The target is a DUF1364 domain-containing protein from Rhodobacterales.

Target sequence: MEAYRPHMNVKMRSEKVTDHAKGQPCTIRIASFVPGRQCSGQDTTVFTHFGGPTKGTSTKVSDFDGGFGCAVCHSIIDGPDKKAREYLFERYPAAVENRMRLSVSETLSILFRDGIITVDGAEIVGKL

Starting minibinder sequence: SNYLYKIYKYLIAVLEQLVAKKKPKGLKKAIELFLKYHKAMFTDEKAQNEFVKEMDKIAKKYLN

The two are predicted to dock like this:
Amino acid sequence: MEAYRPHMNVKMRSEKVTDHAKGQPCTIRIASFVPGRQCSGQDTTVFTHFGGPTKGTSTKVSDFDGGFGCAVCHSIIDGPDKKAREYLFERYPAAVENRMRLSVSETLSILFRDGIITVDGAEIVGKL
Amino acid sequence: SNYLYKIYKYLIAVLEQLVAKKKPKGLKKAIELFLKYHKAMFTDEKAQNEFVKEMDKIAKKYLN
């Protein structure tokens, strides 16, 4: 880390990456931590951005920092289910963070396996 | 945030720069390195340190 400092000035955004979420398994899988919730079917999967603490400041988030989320997991992490989100981050903050990191890994594995991210095909997104 | 979260943010920054500078071989190596270490890094500080060391080599080689 000391050799390179983090830079978030350039955000990778690709419609090929986010569109590939359709029909994929949920890689987030945090819904079951919330009483009365469970992951929905693969037909509900969308790309979910994780964001972090700056999400409410209009800062765009890289597609590298996200995963395939079913409707329920997406609603909790990047959508309107604030009650479930507050419950998870208050009660299971470490487990939720670990699931988001595992989701990035699982999602990247799928994108790499399916040829969406290739050594020659990575897109640069630096414009609005 | 904790050391593991900082490592994750470092990974994302390196991946973004490899794309921006059009370094596809570096991008492949960085992704493969992350996939190799991601599980071990949750519980093993030695794995965290090895990941950072190897990622620094990739960044130095391709982003200099």

Every structure and outcome here is a computed prediction, and no binding has been measured.

## Trial 1: Leu27Gln

Q: The starting design is our first template. Its Leu27, in helix 2, only grazes target Phe64. What happens with glutamine there?

A: Predicted affinity falls sharply, and no reliable binding arrangement emerges. So light a contact hardly explains this; perhaps leucine's nonpolar side chain supports the binder's own fold.

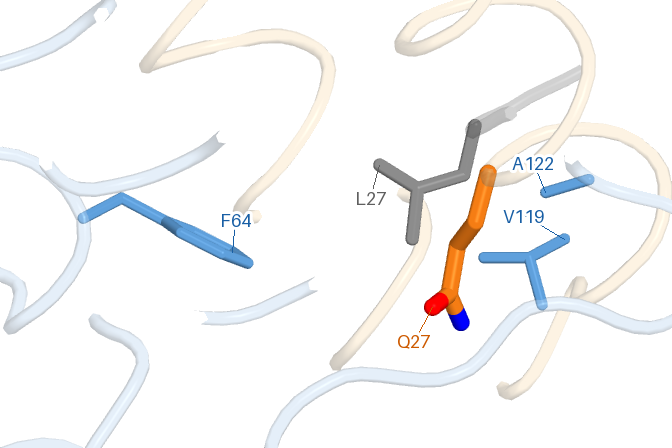
Leu27Gln, with the old side chain in gray, the new in orange, and target Phe64, Val119 and Ala122 in blue. The close-ups each come from a single predicted structure, whose polar contacts are dashed; the discussion ignores those that don't recur across predictions.

## Trial 2: Phe42Leu

Q: Binder Phe42, in helix 2, rests against target Asn98, Arg101 and Leu102. How does the smaller leucine compare?

A: Predicted affinity is essentially unchanged, so the template stays. Leucine still reaches target Asn98 and Leu102, though not Arg101, suggesting that the aromatic ring is dispensable.

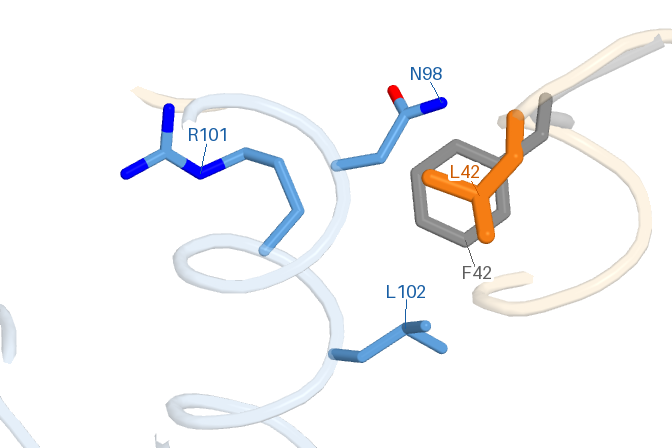
Phe42Leu beside target Asn98, Arg101 and Leu102.

## Trial 3: Ile7Met and Leu27Asn

Q: Binder Ile7, in helix 1, brushes target Met1, as binder Leu27 does target Phe64. What if they become methionine and asparagine?

A: There is a large fall in predicted affinity, and the binder's placement becomes uncertain. Neither replacement is isolated, but a need for nonpolar character at position 27 would fit trial 1 too.

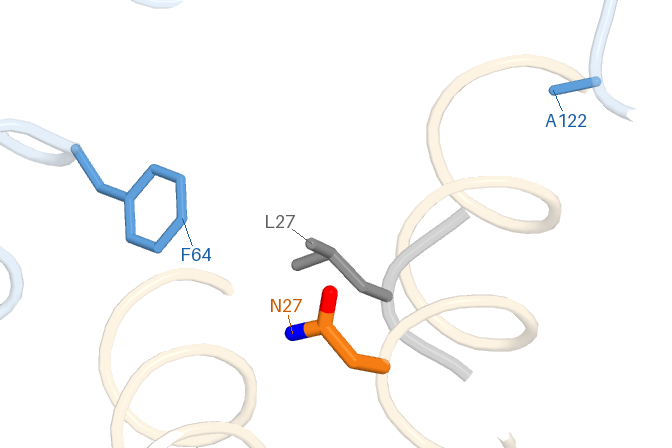
Leu27Asn with target Phe64 and Ala122.

## Trial 4: Leu15Ile

Q: Binder Leu15, in helix 1, lies against target Phe64. What does its isomer, isoleucine, do?

A: Predicted affinity falls steeply, leaving no dependable model of the complex. Isoleucine branches closer to the backbone, which may suit the helix or the local packing less well.

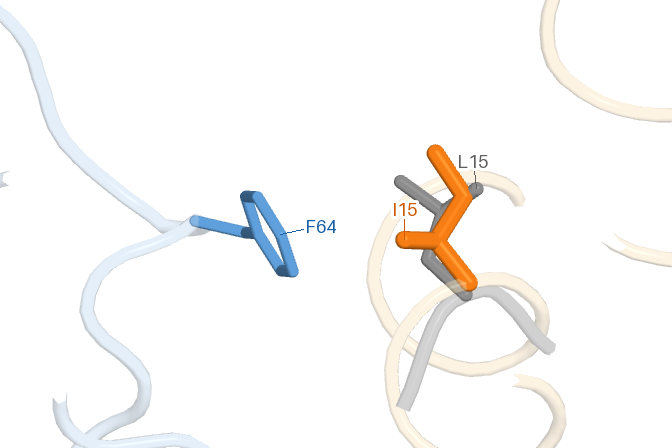
Leu15Ile next to target Phe64.

## Trial 5: Glu16Gln

Q: Binder Glu16, in helix 1, hydrogen-bonds to target Ser62 and touches target Lys11 and Phe64. What follows when glutamine removes its charge?

A: Predicted affinity falls, and the binder cannot be placed with confidence. Glutamine is similar in size and can still form hydrogen bonds, so the negative charge probably matters, perhaps because target Lys11 is close.

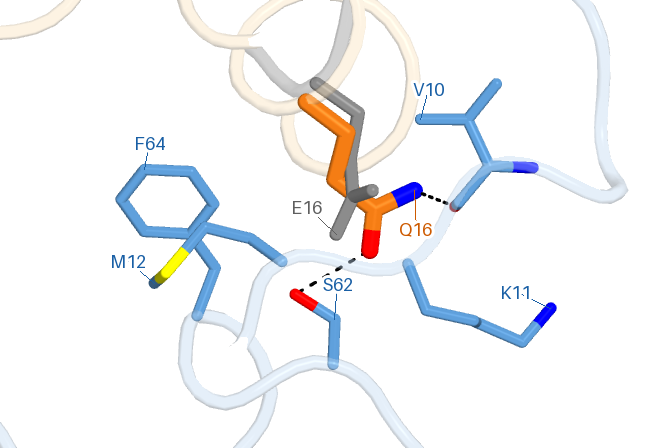
Glu16Gln among target Lys11, Ser62 and Phe64.

## Trial 6: Gln17Asn

Q: Binder Gln17, in helix 1, makes only glancing contact with target His7. What comes of shortening it to asparagine?

A: Predicted affinity rises sharply, and this design becomes the template. Asn17 nestles against target Pro6 and Met8 and hydrogen-bonds to the Met8 backbone, while binder Lys21 also gains contact with that methionine. The shorter side chain seems to put its amide at a good distance to hold this target loop.

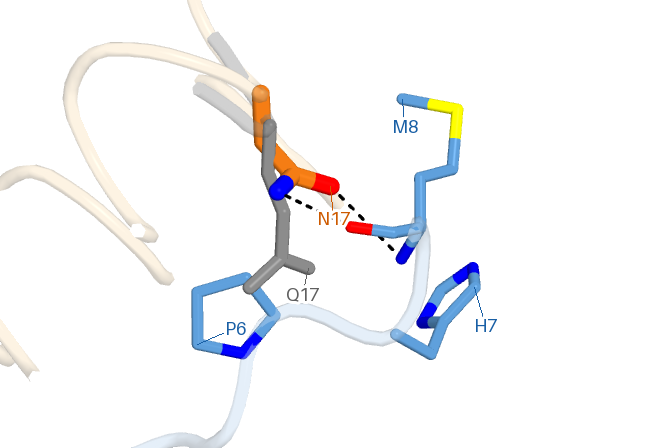
Gln17Asn alongside target Pro6, His7 and Met8.

## Trial 7: Glu16Met and Ala59Val

Q: Binder Glu16 now touches target Val10 as well as Lys11, Ser62 and Phe64, and binder Ala59, in helix 3, meets target Tyr4. How do methionine and valine fare in their places?

A: Predicted affinity falls a long way, with no trustworthy arrangement of the complex. Methionine cannot reproduce glutamate's charge or its hydrogen bond to target Ser62, a plausible cause, although the bulkier valine may contribute.

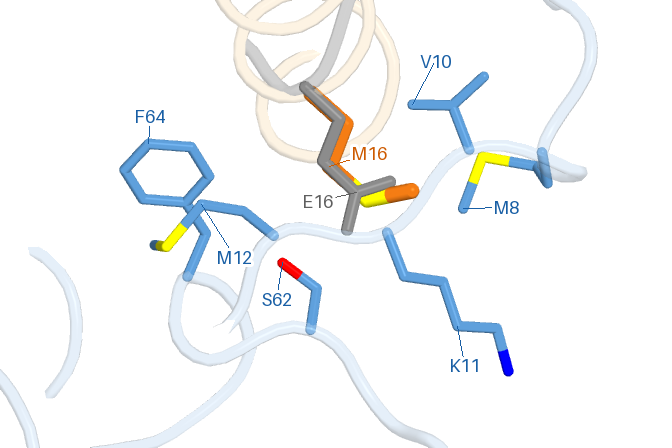
Glu16Met near target Val10, Lys11, Ser62 and Phe64.

## Trial 8: Phe34Tyr and Leu35Glu

Q: In binder helix 2, Phe34 contacts target Val104, Ser105 and Leu108, while its neighbor Leu35 contacts target Ser105 and Ser109. What if they become tyrosine and glutamate?

A: The pair brings a steep fall in predicted affinity and leaves the binding mode unresolved. Burying a new hydroxyl or charge against this target helix may be costly, but the two effects cannot be separated.

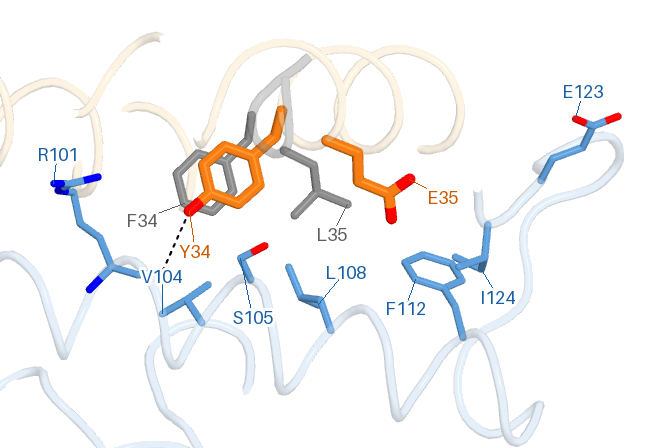
Phe34Tyr and Leu35Glu with target Val104, Ser105, Leu108 and Phe112.

## Trial 9: Ile31Ala and Phe42Leu

Q: Binder Ile31, in helix 2, touches target Phe112 and Ile117, and binder Phe42 still meets target Asn98, Arg101 and Leu102. What results from trimming them to alanine and leucine?

A: Predicted affinity rises, and both replacements enter the template. Ala31 keeps target Phe112, and Leu42 keeps target Leu102. Binder Leu15 now reaches target Phe112 and binder Leu27 reaches target Thr118, although binder Tyr8 loses its hydrogen bond to target Asp65. Since Phe42Leu alone is neutral in the starting design, alanine may be letting the helices settle closer, but it is never tested by itself.

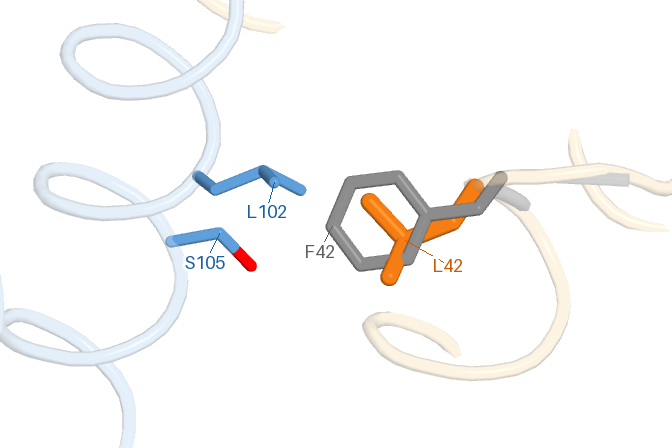
Phe42Leu with target Leu102 and Ser105, the old binder overlaid on the new pose.

## Trial 10: Lys22Gln

Q: Binder Lys22, in the loop after helix 1, leans on target Val119. Does uncharged glutamine make a difference?

A: Predicted affinity holds about level, and the template keeps lysine. Glutamine makes the same contact, so the charge appears unimportant here.

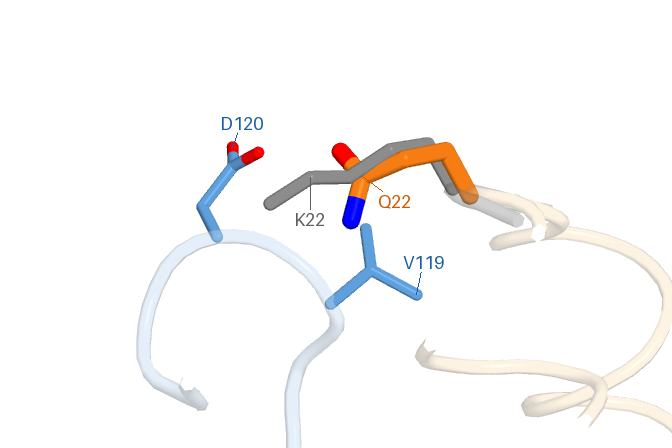
Lys22Gln beside target Val119 and Asp120.

## Trial 11: Leu15Met

Q: Binder Leu15 now sits against both Phe64 and Phe112 of the target. How does the longer, more flexible methionine do?

A: Predicted affinity falls heavily. Met15 touches target Phe64 and Leu108 but leaves Phe112, and binder Phe34 loses target Ser109 and Phe112. Despite new binder contacts with target Met12, leucine's particular shape seems better suited to these aromatic rings.

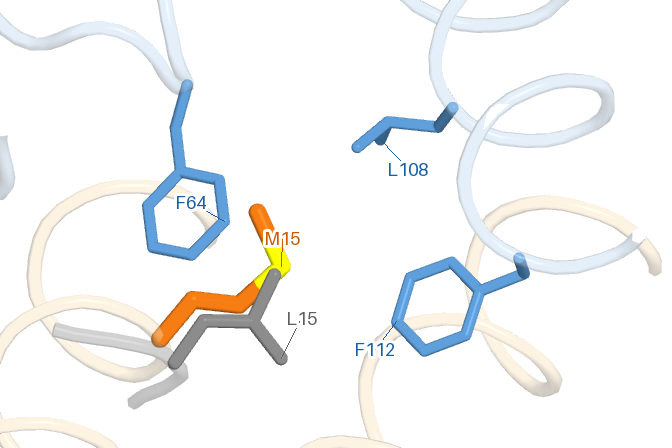
Leu15Met among target Phe64, Leu108 and Phe112.

## Trial 12: Glu16Arg

Q: In this template, Glu16 touches target Val10 and Phe64 and hydrogen-bonds to target Ser62. What does reversing its charge with arginine do?

A: A large fall in predicted affinity follows, with no convincing placement of the binder. Glutamine, methionine and arginine all lack the carboxylate, which suggests that this site favors an acidic hydrogen-bond acceptor.

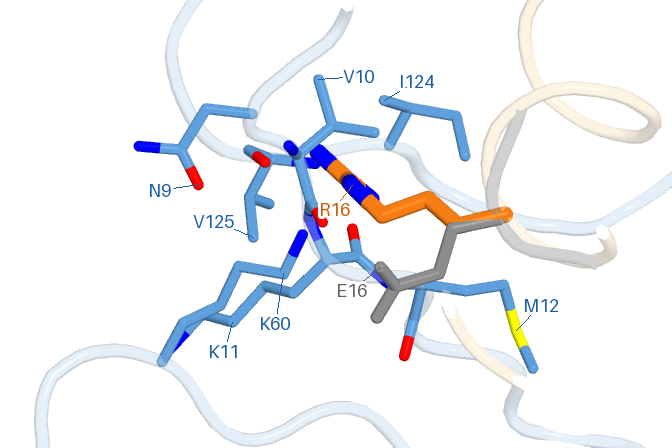
Glu16Arg overlaid on the earlier design's pose, with target Val10, Lys11, Met12 and Lys60.

## Trial 13: Ala20Ser

Q: Binder Ala20, in helix 1, tucks against target Met8 and Ile124. What is the effect of adding serine's hydroxyl?

A: Predicted affinity falls sharply. Ser20 has no stable target contact, and the binder shifts, its Leu4 meeting target Ala94, Glu97 and Asn98 while its Ile12 leaves target Phe64. A polar group is probably unwelcome between the nonpolar side chains that alanine touches.

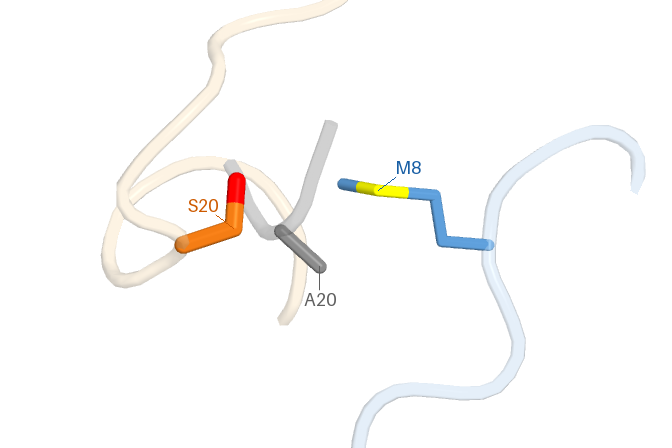
Ala20Ser with target Met8, the old binder superimposed on the new pose.

## Trial 14: Val19Phe

Q: Binder Val19, in helix 1, contacts target Ile124. What happens with a much larger phenylalanine?

A: The result is a steep fall in predicted affinity. Phe19 reaches target Phe64 and Ile117, but the binder moves, separating its Ile12 from target Phe64 and its Leu15 from target Phe112. The ring likely needs more room than the template's fit allows.

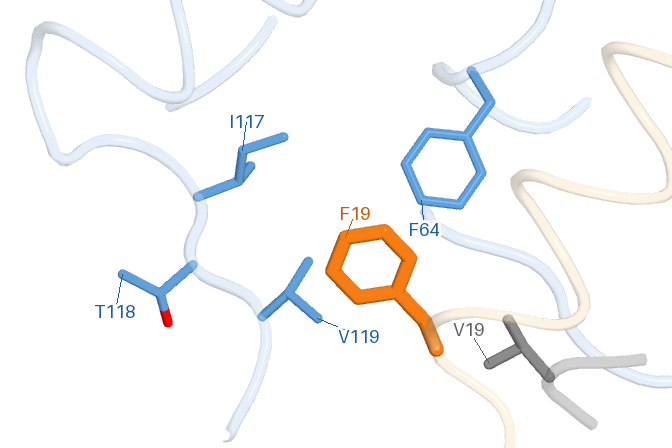
Val19Phe with target Phe64, Ile117, Thr118 and Val119, the old binder overlaid on the new pose.

## Trial 15: Leu15Ile

Q: With binder Leu15 touching target Phe112 as well as Phe64, how does isoleucine fare in the present template?

A: Predicted affinity again falls greatly. Ile15 keeps both partners, but binder Asn17 loses its hydrogen bond to target Met8, and binder Val19 loses target Ile124. The altered branching may disturb the fit farther along helix 1.

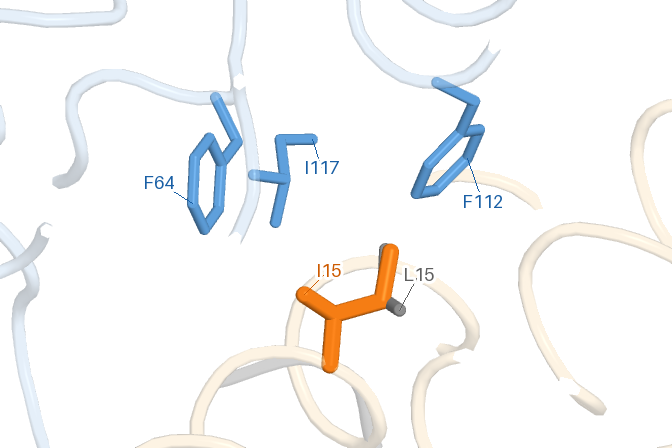
Leu15Ile near target Phe64, Phe112 and Ile117.

## Trial 16: Lys23Gln

Q: Binder Lys23, in the loop before helix 2, scarcely reaches target Val119. What does glutamine do here?

A: Predicted affinity rises, and the replacement joins the template. Gln23 is just as marginal at the interface, and the contact gained is elsewhere, between binder Lys60 and target Tyr4. The local contacts do not explain the rise.

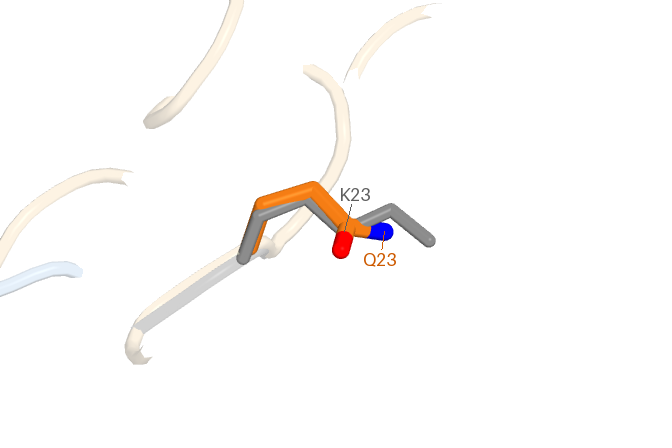
Lys23Gln, with no target residue near enough to be drawn.

## Trial 17: Ala20Gly and Phe34His

Q: Binder Ala20 meets target Met8 and Ile124, while binder Phe34 covers target Ser105, Leu108, Ser109 and Phe112. What if they become glycine and histidine?

A: Predicted affinity falls far below the template's. His34 hydrogen-bonds to target Ser109 and the Ser105 backbone, but Gly20 only skims target Ile124 and Leu128, and binder Asn17 loses its hydrogen bond to target Met8. Glycine may loosen the helix, histidine may be too polar, or both.

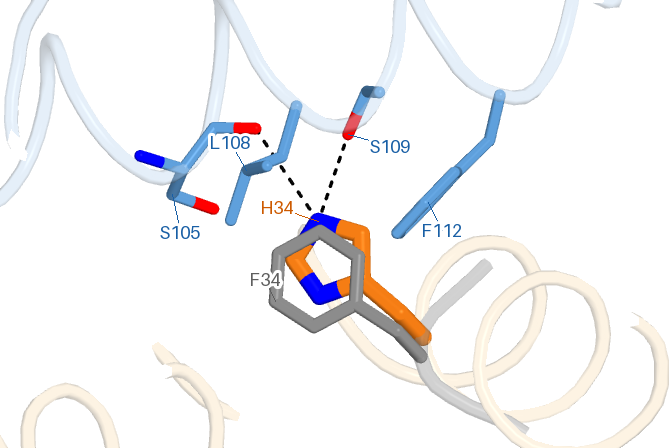
Phe34His against target Ser105, Leu108, Ser109 and Phe112.

## Trial 18: Tyr8Arg

Q: Binder Tyr8, in helix 1, rests on target Arg101 and Ser105. How does positively charged arginine compare?

A: Predicted affinity falls sharply, even though Arg8 forms salt bridges with target Asp65 and Glu97 and touches target Val104. Binder Tyr5 leaves target Arg101, binder Tyr10 leaves target Pro6, and binder Asn17 loses its hydrogen bond to target Met8. The new charge pairs may come at the expense of the wider fit.

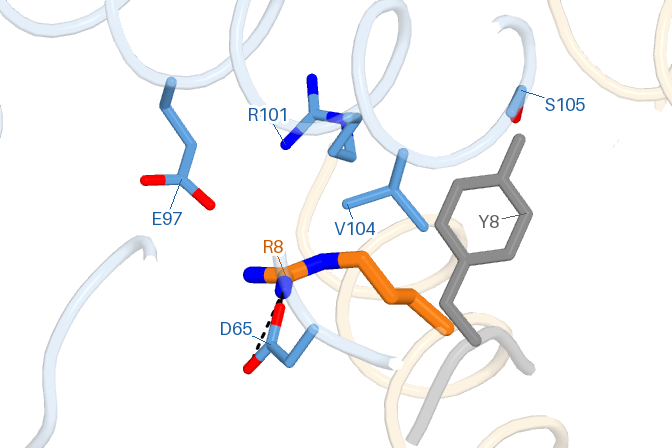
Tyr8Arg among target Asp65, Glu97, Arg101, Val104 and Ser105.

## What the predictions favor

The best design is the template from trial 16, carrying Gln17Asn, Lys23Gln, Ile31Ala and Phe42Leu. Its predicted affinity is far above the starting design's, and its interface is modelled with confidence.

Final sequence: SNYLYKIYKYLIAVLENLVAKKQPKGLKKAAELFLKYHKAMLTDEKAQNEFVKEMDKIAKKYLN

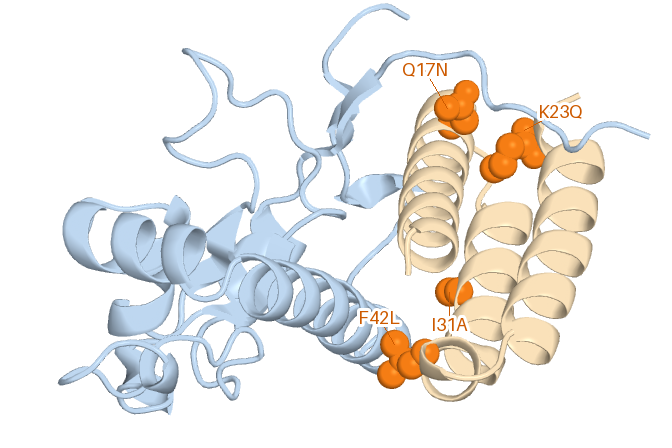
The final complex, with the target in pale blue, the binder in pale orange, and side chains that differ from the start as orange spheres.

The predictions favor a binder whose helix 1 fits the target closely. That means leucine at 15 against target Phe64 and Phe112, glutamate at 16 by target Ser62 and Lys11, and asparagine at 17 bonding to the backbone of target Met8. Compact nonpolar residues at 19 and 20 suit target Ile124, and tyrosine at 8 suits target Arg101 and Ser105.

In helix 2, the favored design has nonpolar Leu27 beside target Ile117 and Thr118, and Ala31, Phe34 and Leu35 around target Phe112, though the evidence for those three comes from paired replacements. Helix 3 lies against target Tyr4. Binder positions 22 and 42 tolerate the replacements tried, and glutamine is preferred to lysine at 23.

The predictions argue against polar side chains at binder positions 20 and 27, a bulky ring at 19, reshaping Leu15, or removing the acid at 16. They also disfavor new salt bridges or hydrogen bonds that come with a looser hold on the target loop around Pro6 and Met8.